Client: The site on MopA, a bacterial molybdenum-pterin-binding protein, mixes hydrophobic side chains, charged groups and strand backbone. How can a minibinder suit all three?
Target: MKTSARNHFAGEVSGIKSGAVNDEVTLKVGDATLVAIVTQDSTKALGLATGSKAFALIKASSVIVMVDADPAKISARNVLTGTVKAVKAGAVNTEVTITAGKLEIAAIITNESATRLGLAAGKPASAVVKASSVIIAVD
Starting binder: WDYTLEIFTPGGKPIVIDDEEFAELDSQYAKVPEDEPIRLRIRRRSGRSLTFAFLNGAAMKAFIDDEFL

Consultant: Nonpolar groups need cover, while polar groups that lose water need new partners. The structures and outcomes here all come from comparing computed models, not from measurement.

Client: Binder Leu50 rests against target Phe55, Ala137, Val138 and Asp139, and binder Thr51 forms a backbone hydrogen bond with Val138. Do Leu50Asn and Thr51Ala leave predicted binding better or worse?

Consultant: Far worse, with no reliable pose, so the starting design stays. Alanine keeps the backbone groups, making polar asparagine on a hydrophobic patch the likelier cause, though neither mutation is isolated.

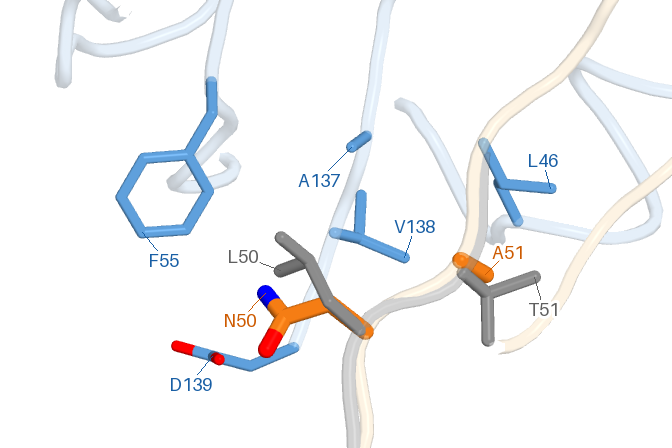
Leu50Asn and Thr51Ala overlaid on the earlier pose near target Phe55 and Val138, with old side chains gray, new ones orange and target residues blue. Only one of the repeated predictions is pictured each time, with dashes for its possible hydrogen bonds; the text counts only contacts that most of the models share.

Client: Binder Glu36 has no steady target contact, and Ala62 grazes target Lys59. Do Glu36Gln and Ala62Asp hurt or help?

Consultant: They help predicted binding, giving the best design so far. Gln36 remains out of contact, while Asp62 forms a salt bridge with Lys59. Target Arg6 gains salt bridges to binder Asp66 and Glu67, and packing from Phe63. Charge pairing probably explains the gain.

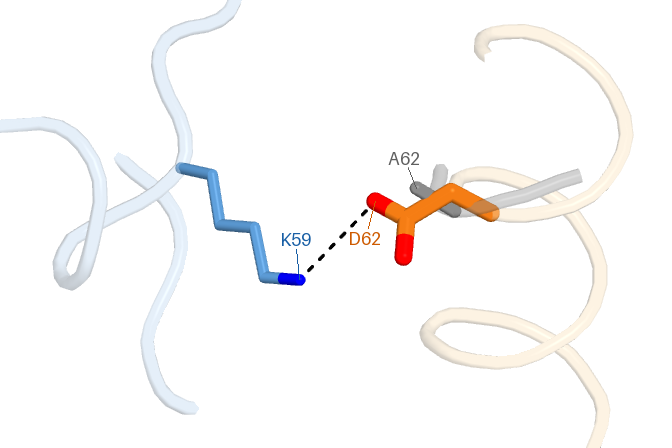
Ala62Asp beside target Lys59.

Client: Binder Trp1 makes no lasting contact, and Leu50 now lies against target Phe55 and Asp139. What happens with Trp1Ser and Leu50Met?

Consultant: Predicted binding increases, and both carry forward. Ser1 stays clear of the target, and Met50 packs against Phe55. Flexible methionine may fit that ring better, but Trp1Ser could also contribute.

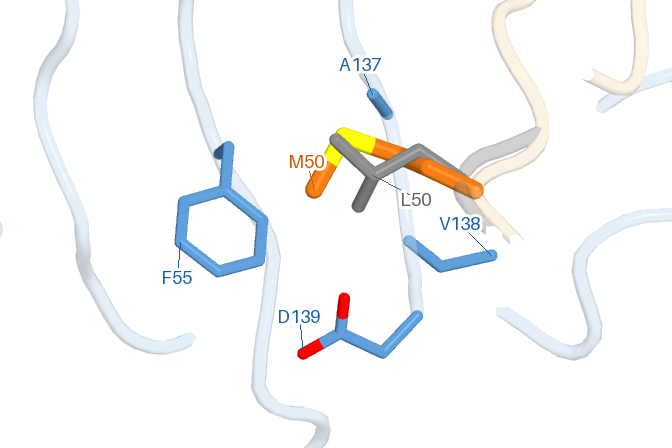
Leu50Met near target Phe55, Ala137, Val138 and Asp139.

Client: Binder Ser49 brushes target Val138 and Asp139, while Leu55 nestles against Ile37, Val38 and Ser132. How do Ser49Thr and Leu55Phe affect the bound state?

Consultant: It is destabilised in the model, so both are dropped. Thr49 brushes the same residues. Phe55 of the binder keeps Ile37 and reaches Thr39 but loses Val38 and Ser132, suggesting that the ring fits leucine's niche poorly.

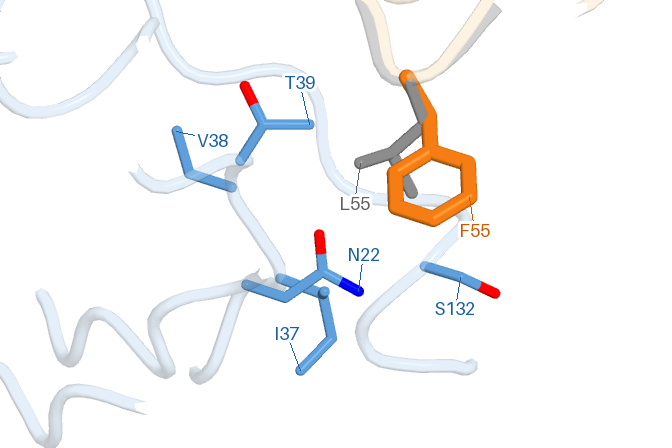
Leu55Phe near target Ile37, Val38, Thr39 and Ser132.

Client: Binder Phe52 covers target Leu57, Ile135 and Ala137. Is Phe52Glu, together with Ser49Thr at the rim, better or worse than the best design so far?

Consultant: Far worse in prediction, and no convincing complex forms. Neither is kept. Burying a carboxylate among nonpolar side chains would cost its hydration without supplying a partner.

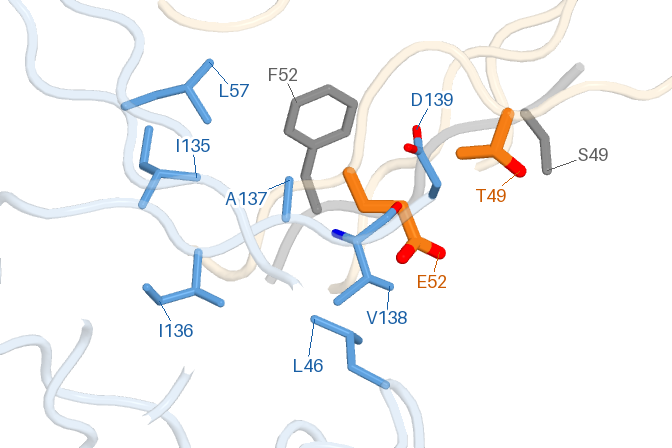
Phe52Glu and Ser49Thr overlaid on the earlier pose near target Leu57, Ile135 and Ala137.

Client: Do Phe52Gln and Leu55Met, at the binder's contacts with target Leu57 and Ile37 respectively, hurt or help?

Consultant: They hurt predicted binding badly, leave the pose uncertain and are discarded. Glutamine is neutral, so polarity itself may be the trouble at position 52, although Leu55Met could share the blame.

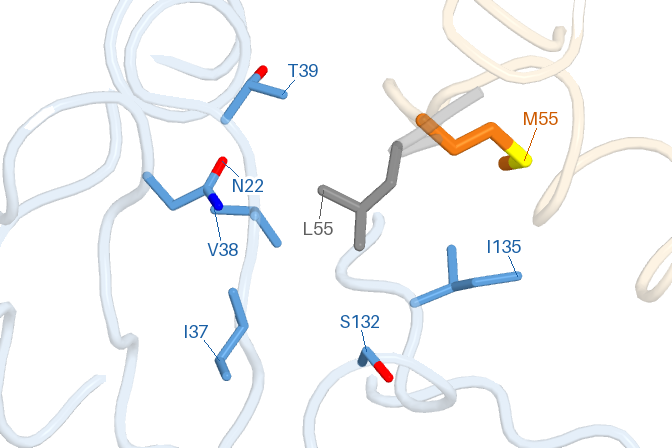
Leu55Met near target Ile37, Val38 and Ser132.

Client: Binder Ser49 skims target Val138 and Asp139, and Met50 leans on Phe55. What follows from Ser49Arg and Met50Ile?

Consultant: Predicted binding decreases, so neither stays. Arg49 forms no salt bridge with Asp139. Ile50 loses Phe55 and only grazes Ala137, Val138 and Asp139. Branching next to the backbone may deny it the reach of leucine or methionine.

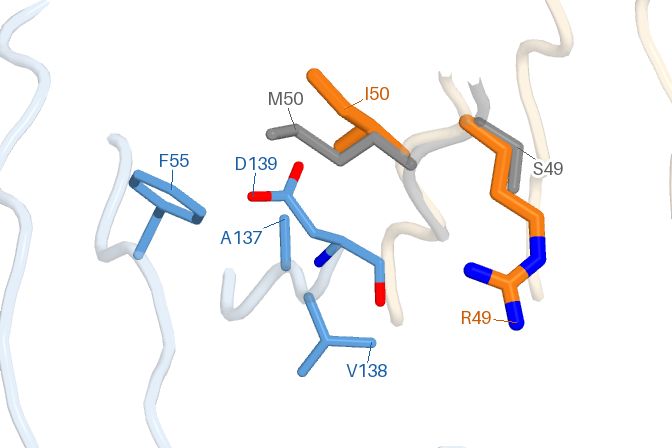
Met50Ile and Ser49Arg near target Phe55, Val138 and Asp139.

Client: Binder Phe54 sits against target Ile135, and Asp66 pairs with Arg6 and Lys59. What do Phe54Ile and Asp66Glu do to the bound state?

Consultant: It is greatly destabilised in the model, and both are set aside. Glu66 keeps the salt bridges, but Ile54 hardly reaches Ile135. Binder Arg39 also loses its hydrogen bond to Ser42, Ala53 its contact with Leu46, and Leu55 its contact with Val38. Removing the ring may loosen the whole neighbourhood.

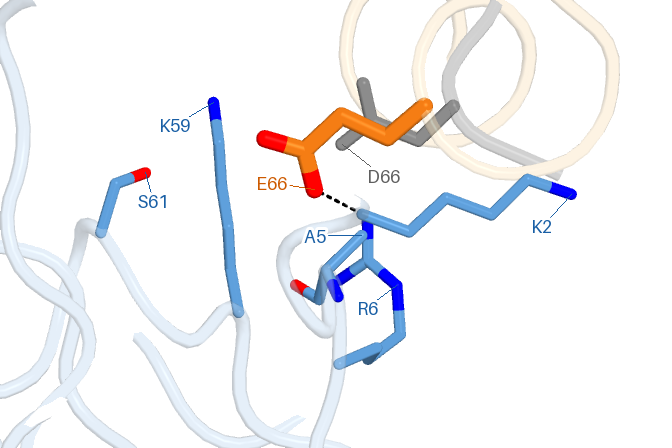
Asp66Glu near target Arg6 and Lys59.

Client: Binder Ala53 touches target Leu46 and bonds backbone to backbone with Ile136, next to the Phe54 contact with Ile135. Are Ala53Leu and Phe54Glu better or worse?

Consultant: Far worse by prediction, with no dependable pose, so both go. Leucine may crowd the paired strands, and glutamate is a poor cover for Ile135. Either could be enough.

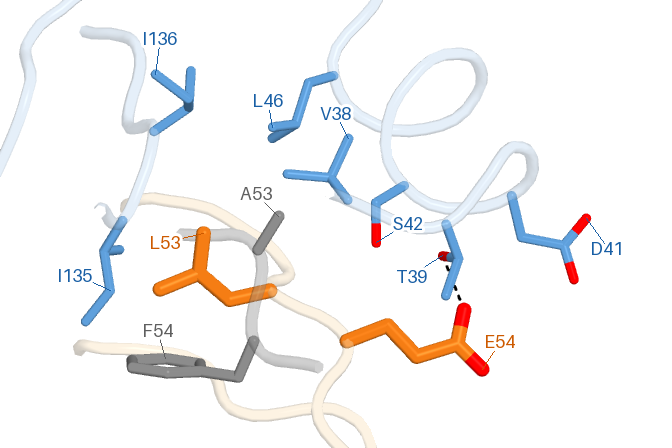
Ala53Leu and Phe54Glu near target Leu46, Ile135 and Ile136.

Client: Binder Asp62 now pairs with target Arg6 and Lys59, while Glu67 pairs with Arg6 and touches Met1. Do Asp62Tyr and Glu67Asp hurt or help?

Consultant: They hurt greatly in the model, which finds no trustworthy pose, and neither is retained. Tyrosine replaces a matching charge with bulk, and the shorter acid may fall short of Arg6.

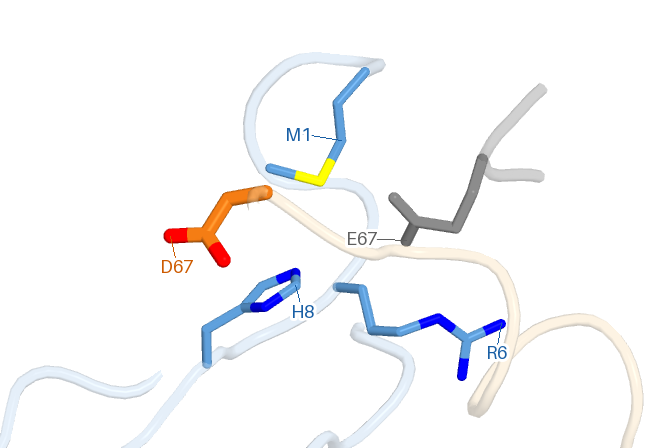
Glu67Asp overlaid on the earlier pose near target Met1, Arg6 and His8.

Client: Binder Phe54 meets target Ile135, and Leu55 meets Ile37, Val38 and Ser132. What happens with Phe54His and Leu55Phe?

Consultant: Predicted binding falls sharply, the pose becomes unreliable, and both are dropped. Leu55Phe does less harm in its earlier pairing, which points to histidine. Position 54 seems to need a ring that is also nonpolar.

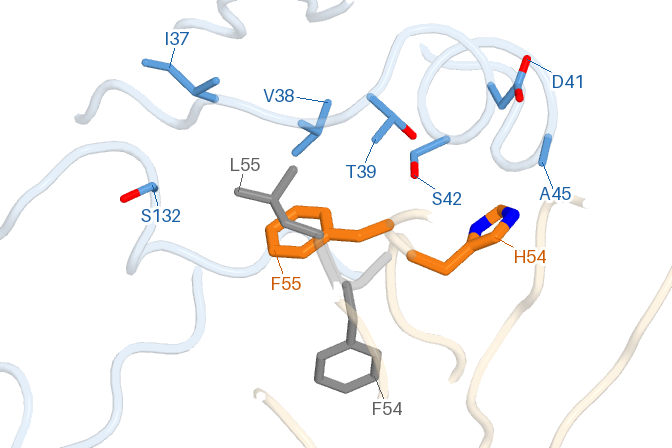
Leu55Phe and Phe54His near target Ile37, Val38, Thr39 and Ser42.

Client: Neither binder Asp18, in a strand, nor Tyr29, in a helix, steadily touches the target. How do Asp18Lys and Tyr29Leu affect the bound state?

Consultant: It is stabilised in the model, making this the best design so far. Neither new residue contacts the target, and binder Glu67 loses its salt bridge with Arg6. The contacts don't explain the gain.

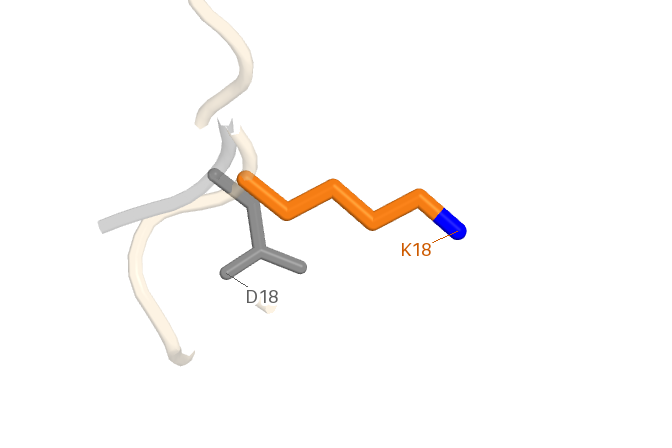
Asp18Lys, with no target residue close enough to draw.

Client: Binder Glu34 is out of contact, and Phe52 covers target Leu57, Ile135 and Ala137. Are Glu34Asp and Phe52Met better or worse?

Consultant: Worse in prediction, so neither carries forward. Asp34 stays out of contact and Met52 keeps the ring's partners, but binder Thr51 loses Leu46 and Asp62 loses Arg6. Methionine apparently suits this patch better than polar residues do, yet may fill it less fully than phenylalanine.

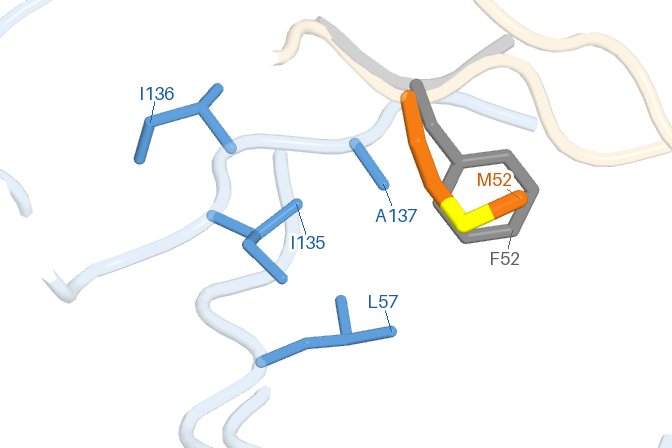
Phe52Met near target Leu57, Ile135 and Ala137.

Client: Binder Pro14 and Glu21 lie in loops without stable target contacts. Do Pro14Lys and Glu21Gln hurt or help?

Consultant: Neither; predicted binding is about equal, and the best design so far stands. The new side chains also stay off the target, which probably explains the indifference.

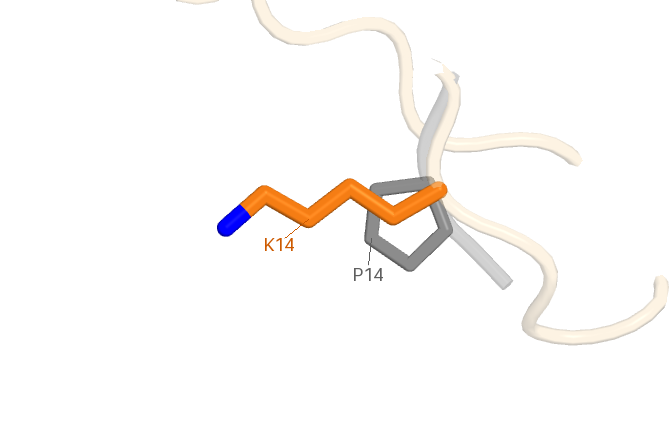
Pro14Lys, with no target residue within drawing range.

Client: Binder Pro37 rests on target Thr39, while Asp65 has no regular partner on the target. What happens with Pro37Met and Asp65Phe?

Consultant: Predicted binding drops steeply, and both are discarded. Met37 keeps Thr39 and adds Asp41, Phe65 finds no partner, and binder Asp66 gains packing against Lys59. However, Arg39 loses its hydrogen bond to Ser42, and Asp62 its salt bridge to Arg6. Proline's rigidity may help position the binder, or the lost negative charge may matter.

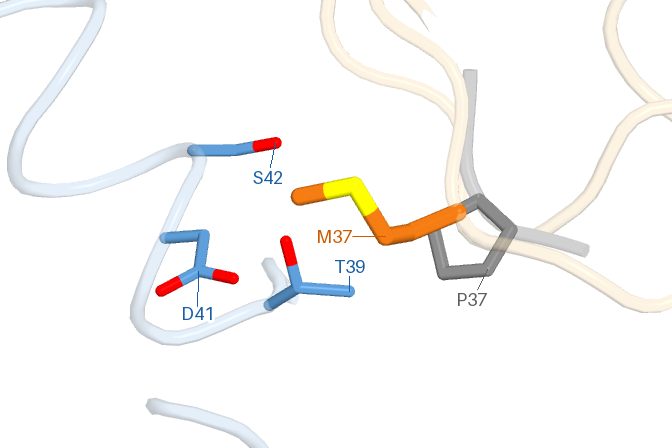
Pro37Met near target Thr39, Asp41 and Ser42.

Client: Binder Arg39 hydrogen-bonds to target Ser42 and lies along Ala45 and Leu46. Thr51 touches Leu46 and pairs with the Val138 backbone. How do Arg39His and Thr51Ser affect the bound state?

Consultant: It is strongly destabilised in the model, so neither is kept. Ser51 preserves threonine's contacts, whereas His39 holds Ala45 and Leu46 but loses Ser42. Binder Asp62 loses Arg6, though Glu67 regains it and Phe63 picks up Ile135. Histidine probably lacks arginine's reach.

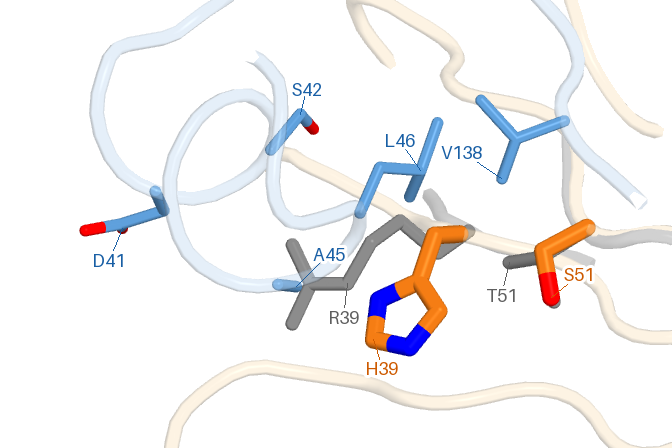
Arg39His and Thr51Ser near target Ser42, Ala45, Leu46 and Val138.

Client: Which design is best overall?

Consultant: The one carrying Trp1Ser, Asp18Lys, Tyr29Leu, Glu36Gln, Leu50Met and Ala62Asp. It is predicted to bind far better than the start, with a confidently modelled interface.
Final binder: SDYTLEIFTPGGKPIVIKDEEFAELDSQLAKVPEDQPIRLRIRRRSGRSMTFAFLNGAAMKDFIDDEFL

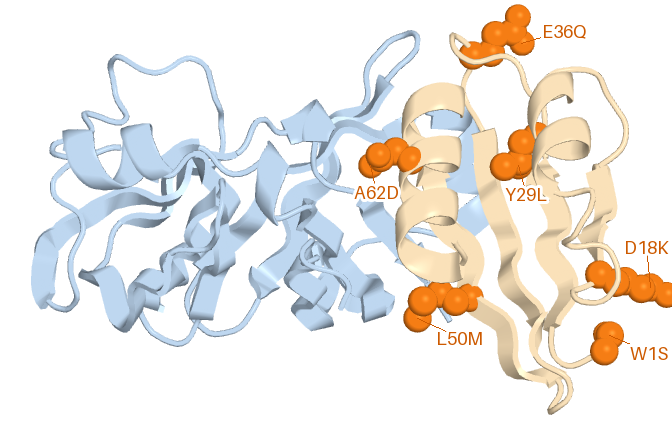
The final complex, with the target pale blue, the binder pale orange and side chains that differ from the start as orange spheres.

Client: What does this target want from a binder?

Consultant: The predictions favor a strand whose backbone pairs with target Val138 and Ile136 through binder Thr51 and a small Ala53. Around it they favor hydrophobic side chains: methionine at 50 against target Phe55, phenylalanine at 52 over Leu57, Ile135 and Ala137, phenylalanine at 54 on Ile135, and leucine at 55 against Ile37, Val38 and Ser132.

On the flanks, they favor binder Pro37 on Thr39, a long Arg39 reaching Ser42, and acids at 62 and 66 facing target Arg6 and Lys59, with binder Phe63 against Arg6. They disfavor polar residues at 50, 52 and 54, isoleucine at 50 or 54, and extra bulk at 53, 55 or 62. Because the mutations come in pairs, each preference remains an inference.